The target is a bacterial YCII-related domain-containing protein.

Target sequence: MKKFMVLYMASGAEFEKMMKNSTPEQQKKGMDAWMKWMNDHKKSIVEGGAPLGKTKRVDAKGASNTKNEVGGYSVVQAESHDAAAKLFGKEHPHLQMPGAWVEILEVMPVPGM

Starting binder sequence: RVWSYGSAFILANIGARLLANGMDDALERLKRIVASGDEEELRRLLEELDRTVEDPELKRIVRMMMRAM

Computed backbone of the complex, before any changes:
């Protein structure tokens, strides 16, 4: 099994508005869809993950507030990069949002010693 | 506001851990609370879970949701 960092990506004003203005019905629907995905793939999920908030950038000049397109993460395991990608079908709750996509990065093993 | 898409992700993680721990009554209660939008009842459930749950990962996620409220 290989380990993959999954980044839940989003951009645009429409995505931000939907994140802020959920009704109880939309909230329940979202929770149900996430739970279904997690249960369907429970053996592949290493960490269910979390939403990610504000971004601070630190470089040689110090710290500043910035933005990027990362809105959350999960950690999964799979036999290959292609197998990891197949975990994220169009029914995935994140992929149903306008302006949303997923990035899947292999966590490379540290060489021996 | 407590009811956002990001909250749905956190609440789903709580629900999945409740299911894995066999805490079916708590999971059903969570589902009812989310469907009704009852913020005070959600806070009460999360406080109960924080006090009673032994699973460290579930406790961590519950505290994350409480901070988001």
């Amino acid at each position: 099994m290989k380990k993959f960092m999954v980044l839940y990506m989003a951009s645009g004003a429409e995505f931000e508005k939907m994140m802020k203005n959920s009704t109880p019905e939309q909230q329940k629907k979202g929770m149900d869809a996430w739970m279904k995905w997690m249960n369907d793939h429970k053996k592949s999920i290493v960490e269910g993950g979390a939403p990610l908030g504000k971004t601070k950038r630190v470089d040689a000049k110090g710290a500043s507030n910035t933005k990027n397109e990362v809105g959350g993460y999960s950690v999964v395991q799979a036999e290959s990069h292609d197998a990891a990608a197949k975990l994220f079908g169009k029914e995935h709750p994140h992929l149903q949002m306008p302006g949303a996509w997923v990035e899947i990065l292999e966590v490379m093993p540290v060489p021996g010693m | 506001r407590v009811w956002s898409y990001g909250s749905a992700f956190i609440l789903a993680n709580i629900g999945a851990r409740l299911l894995a721990n066999g805490m079916d009554d708590a999971l059903e209660r969570l589902k009812r609370i989310v469907a009704s939008g009852d913020e005070e009842e959600l806070r009460r459930l999360l406080e109960e879970l924080d006090r009673t749950v032994e699973d460290p990962e579930l406790k961590r996620i519950v505290r994350m949701m409480m901070r988001a409220m």

All structures and binding effects here are predictions from computer-modelled interfaces, not measurements.

## Step 1: S7Q

Problem: How does S7Q, in binder helix 1, compare with the starting design, the first parent?

Solution: It is predicted to weaken binding and is dropped. S7 only grazes target Q27, and glutamine finds no steady partner. Contacts form elsewhere, but binder S4 loses its backbone hydrogen bond to target Q27 and binder A8 leaves target G30, suggesting that the longer side chain shifts the helix.

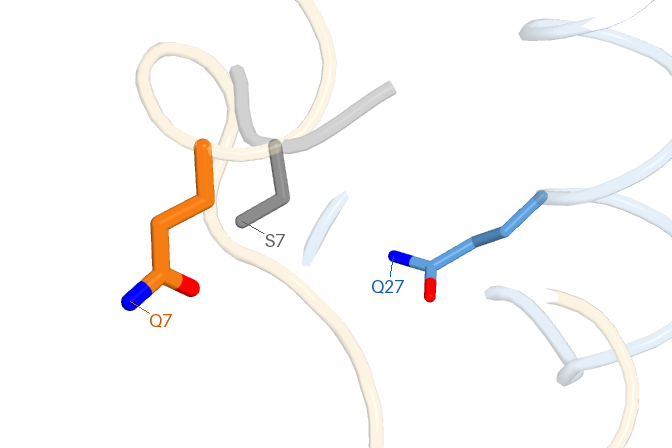
S7Q beside target Q27, with the old side chain gray, the new one orange and the target blue. In every panel, a dashed line is a polar contact in that particular model; the text goes by what most predictions agree on, which may be fewer bonds.

## Step 2: G15P

Problem: What follows from G15P, further along helix 1?

Solution: A large predicted loss, so the parent stays. G15 lightly brushes target M35, whereas the proline variant cannot be placed reliably on the target. Proline lacks the amide hydrogen needed for helical hydrogen bonding, so it probably distorts this central helix.

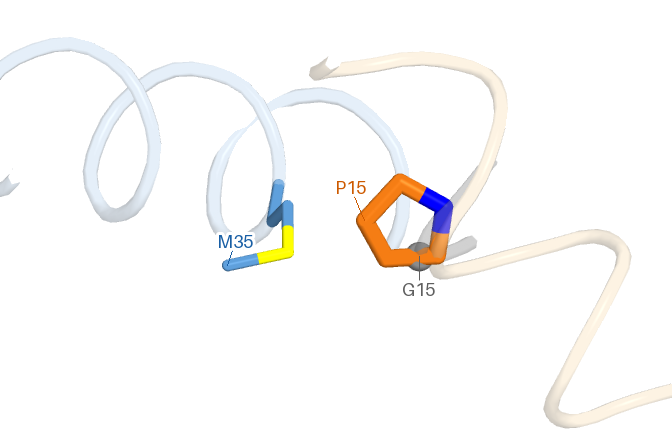
G15P with target M35.

## Step 3: F9M

Problem: What does F9M, in helix 1, do to the complex?

Solution: It is predicted to stabilize it, and this variant becomes the parent. Methionine keeps phenylalanine's contacts with target Y8, W34, G49, A50 and P51, giving up M38 and G48. Binder N13 gains a hydrogen bond to the target G49 backbone, and binder Y5 moves from target M19 to M18. A flexible hydrophobic chain may fit this pocket better than a rigid ring.

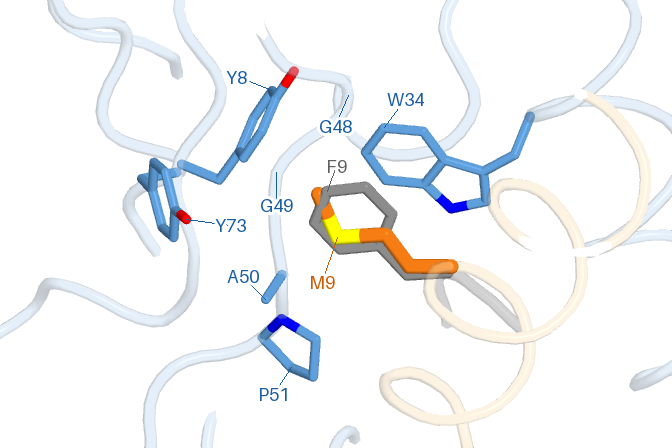
F9M among target Y8, W34, G49, A50 and P51.

## Step 4: I61Y

Problem: How does I61Y, in binder helix 4, fare?

Solution: It is expected to enhance affinity and is carried forward. Isoleucine has no lasting target contact, but tyrosine hydrogen bonds to the backbone of target G49. Binder N13 loses its own bond there, and binder A12 parts from target M38. The long, hydroxyl-tipped ring seems to repay those losses by tying helix 4 to the target loop.

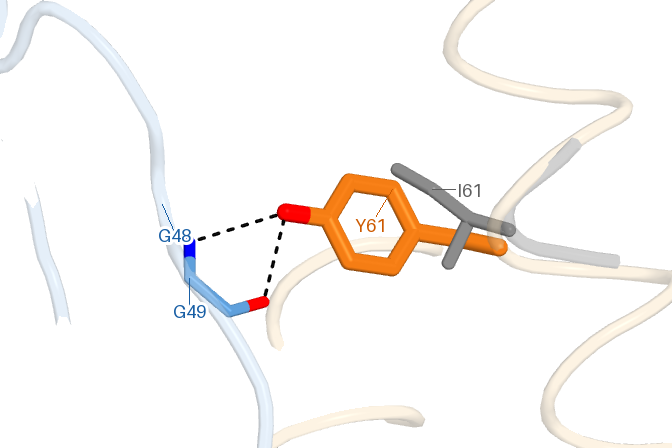
I61Y next to target G48 and G49.

## Step 5: L27W

Problem: What is the effect of L27W in binder helix 2?

Solution: The substitution is predicted to be deleterious, and leucine remains. L27 rests against target M35. Tryptophan also reaches target M31, but binder L30 loses its contact with that methionine. The bulky indole may simply displace a well-placed neighbor.

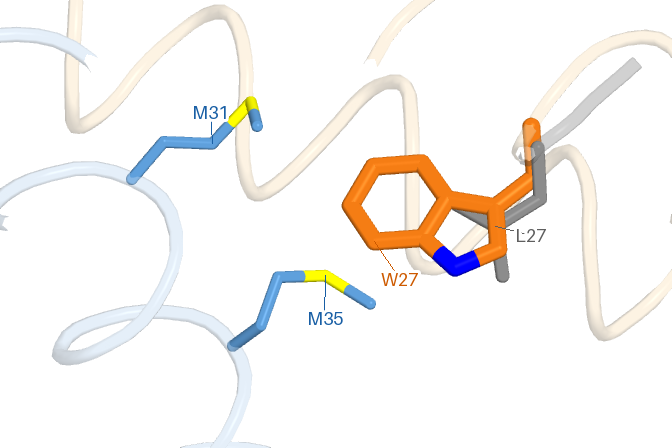
L27W with target M31 and M35.

## Step 6: S4N

Problem: How does S4N, in the binder's opening loop, compare with the parent?

Solution: It is predicted to be neutral and is not kept. The hydrogen bond to target Q27 survives, as befits one made by the binder backbone. Asparagine adds packing against target M19, and binder Y5 forms a backbone hydrogen bond with target M18. These may be offset as binder W3 loses its bond to target S22 and binder L11 leaves target Q27.

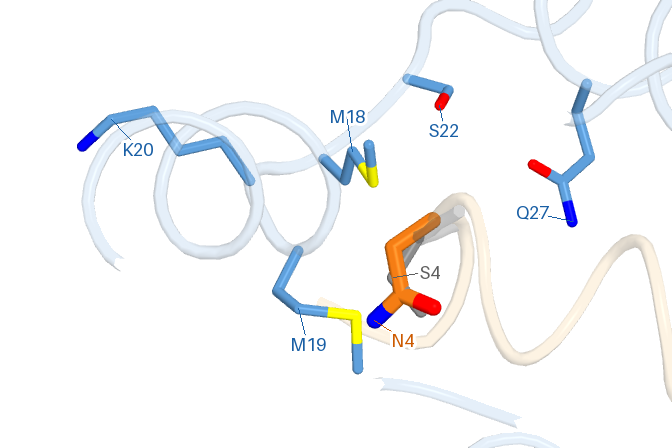
S4N near target M18, M19, S22 and Q27.

## Step 7: A35F

Problem: What happens with A35F in helix 2?

Solution: Affinity is expected to fall, so alanine stays. Both side chains lie against target K28, and the ring finds no new partner. Binder R1 gains a backbone hydrogen bond to target N21, while binder S7 loses a hydrogen bond to target Q27. The extra bulk possibly disturbs the nearby polar contacts.

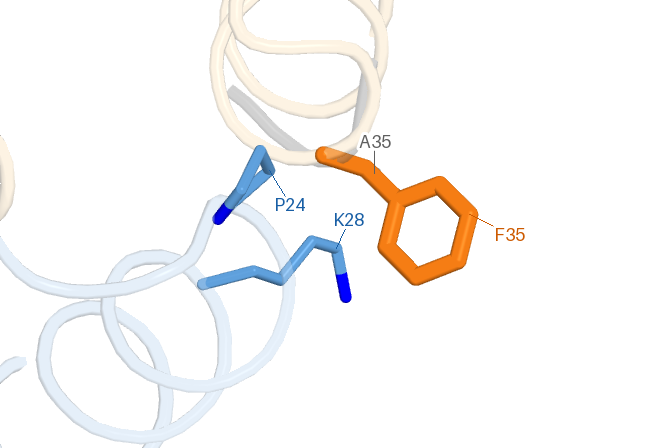
A35F beside target P24 and K28.

## Step 8: Y61Q

Problem: How does the design respond to Y61Q in helix 4?

Solution: It is predicted to weaken binding greatly, and tyrosine is retained. Glutamine scarcely reaches target G49, and the hydrogen bond to that backbone passes back to binder N13. Since both isoleucine and glutamine trail tyrosine, this position probably needs reach and rigidity together with a polar tip.

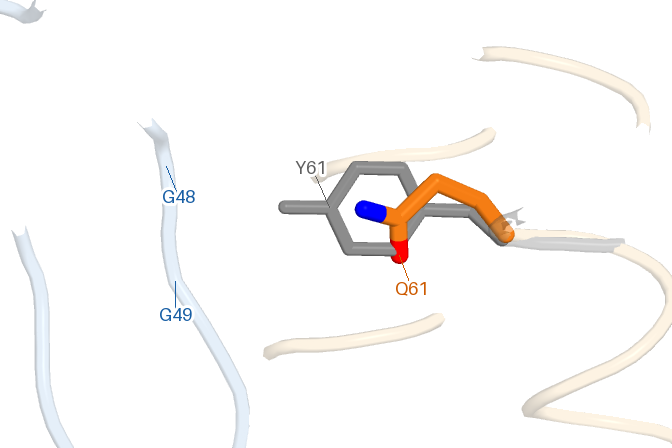
Y61Q with target G48 and G49.

## Step 9: G37V

Problem: What comes of G37V, in the binder loop after helix 2?

Solution: It is predicted to destabilize the complex severely and is discarded. Valine turns a glancing contact with target P24 into packing, but target Q27 loses its hydrogen bond with binder S4 and its contact with binder L11. Glycine may allow a turn or close approach that a branched residue cannot.

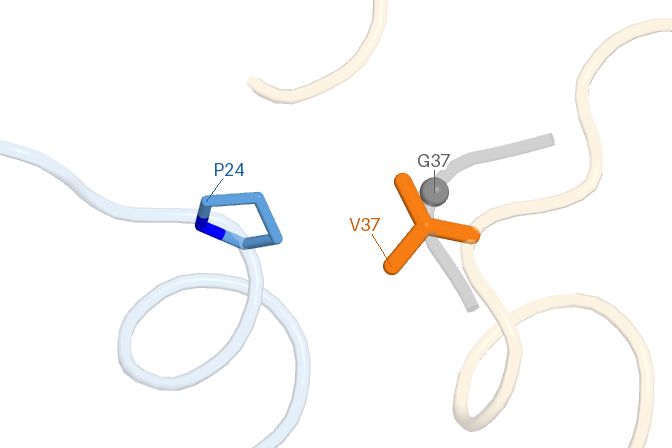
G37V next to target P24.

## Step 10: A12Y

Problem: What does A12Y, in helix 1, do?

Solution: It is predicted to be strongly deleterious, leaving the parent unchanged. Alanine nestles among target M31, W34 and M35, while the tyrosine variant yields no dependable bound arrangement. The likely cause is a space that fits a methyl group but not an aromatic ring.

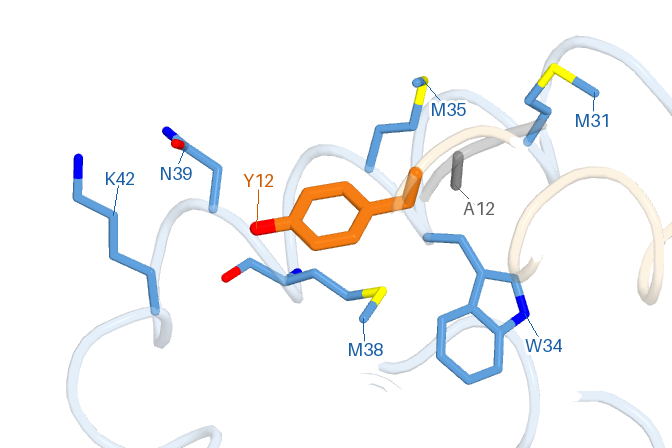
A12Y among target M31, W34, M35 and M38.

## Step 11: A16V

Problem: What does A16V, one helical turn further on, do?

Solution: It gives a predicted gain and joins the parent. Alanine only skims target M35 and M38, whereas valine packs against both, and binder A12 regains target M38. Filling this hydrophobic gap apparently outweighs losing the bond from binder W3 to target S22 and the contact of binder L11 with target Q27.

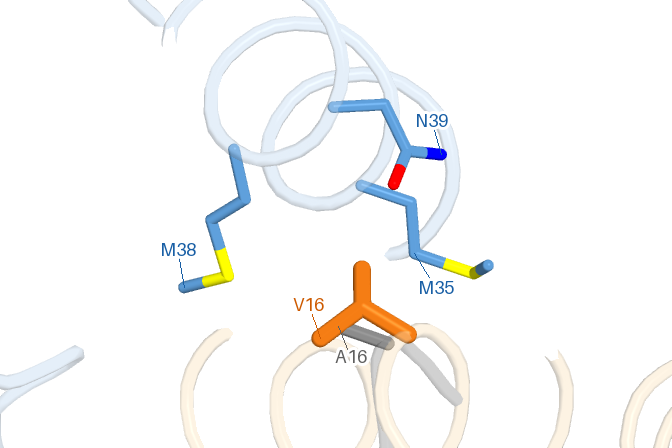
A16V with target M35, M38 and N39.

## Step 12: V2E

Problem: How does V2E, near the binder's N-terminus, affect binding?

Solution: No appreciable change is predicted, and valine stays. Neither residue holds a steady contact with the target, which probably explains why the added charge matters so little.

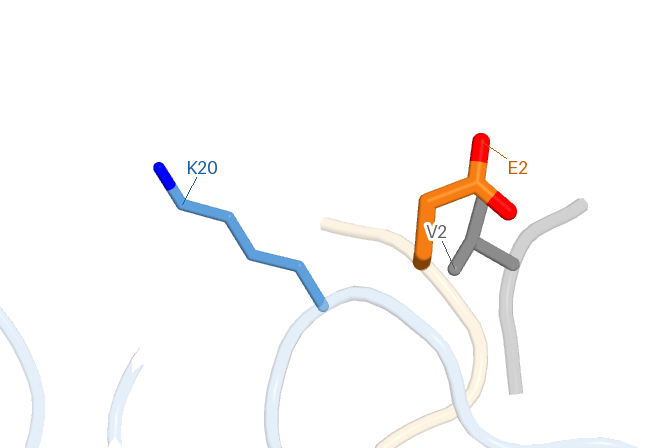
V2E and target K20.

## Step 13: S4N

Problem: What does S4N do now that the parent carries V16?

Solution: It is again predicted to be neutral and is set aside. Asparagine keeps the backbone bond to target Q27 and adds contact with target M19. Binder Y5 trades target F15 and M19 for M18 and W34, including a backbone hydrogen bond with M18. The exchange appears roughly even.

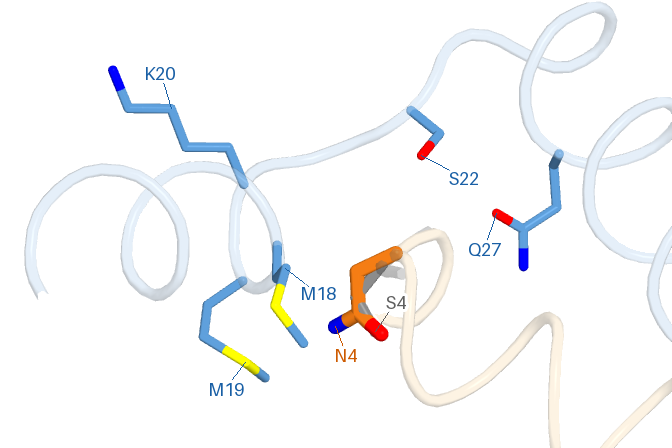
S4N in the V16 parent, near target M18, M19, S22 and Q27.

## Step 14: V34I

Problem: What results from V34I in helix 2?

Solution: Expected affinity is about the same, so the parent stands. Isoleucine keeps valine's contacts with target Q27 and K28 but not M31. Binder W3 and L11 recover target S22 and Q27 respectively, while binder Y5 loses target F15 and M19. The added carbon seems only to redistribute contacts.

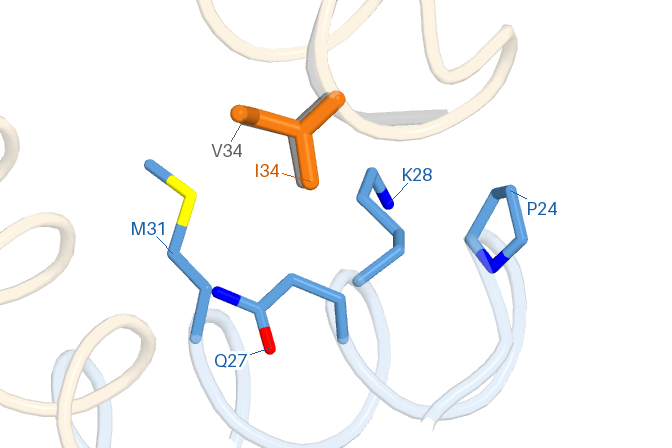
V34I among target P24, Q27, K28 and M31.

## Step 15: I10V

Problem: How does I10V, in helix 1, fare?

Solution: Neither a gain nor a loss is predicted, and isoleucine is kept. Both residues sit against target P51, so the shorter branched chain appears sufficient. Binder Y5 loses target F15 at no evident cost.

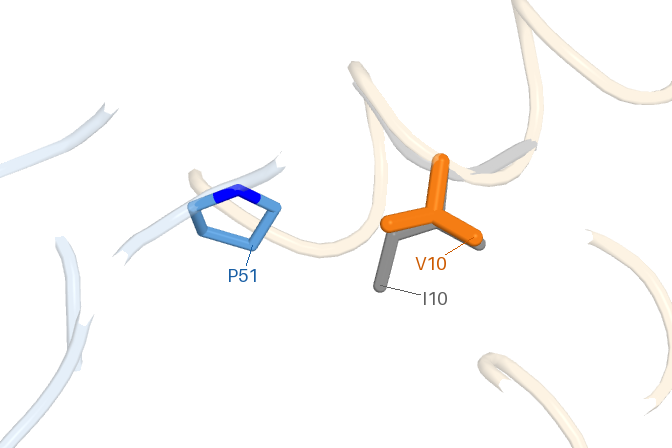
I10V beside target P51.

## Step 16: N13D

Problem: What is the consequence of N13D in helix 1?

Solution: It is expected to reduce affinity and is rejected. Asparagine touches target M38 and G48, but aspartate keeps only M38. Binder Y61 also stops packing against target G49, and binder Y5 leaves target F15. A negative charge is plausibly unwelcome beside a methionine and the loop's backbone carbonyls.

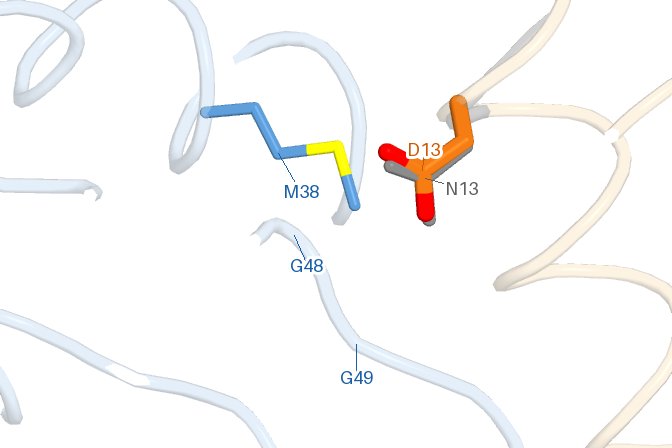
N13D with target M38, G48 and G49.

## What the predictions favor

The best design carries F9M+A16V+I61Y, with a confidently modelled interface and a large predicted gain over the start.

Final binder sequence: RVWSYGSAMILANIGVRLLANGMDDALERLKRIVASGDEEELRRLLEELDRTVEDPELKRYVRMMMRAM

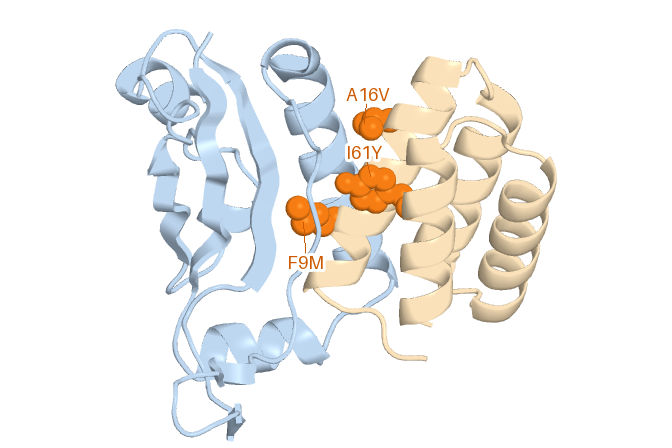
The final complex, with the target pale blue, the binder pale orange and the side chains from F9M+A16V+I61Y as orange spheres.

The predictions favor a binder whose helix 1 lays carefully sized hydrophobic residues on the target's methionine-rich surface: flexible methionine at 9 by target Y8 and W34, small alanine at 12, and valine at 16 against target M35 and M38. At the target's G48 and G49, they prefer uncharged asparagine at binder position 13 and a tyrosine at 61 that hydrogen bonds to the backbone.

In the model, binder Y5 adds packing and a hydrogen bond at target H94, while helix 2 covers target Q27, K28, M31 and M35. Binder positions 2, 4, 10 and 34 tolerate the substitutions tried. The predictions disfavor aromatic bulk at 12, 27 and 35, glutamine at 7 or 61, aspartate at 13, proline at 15, and valine in place of the loop glycine at 37.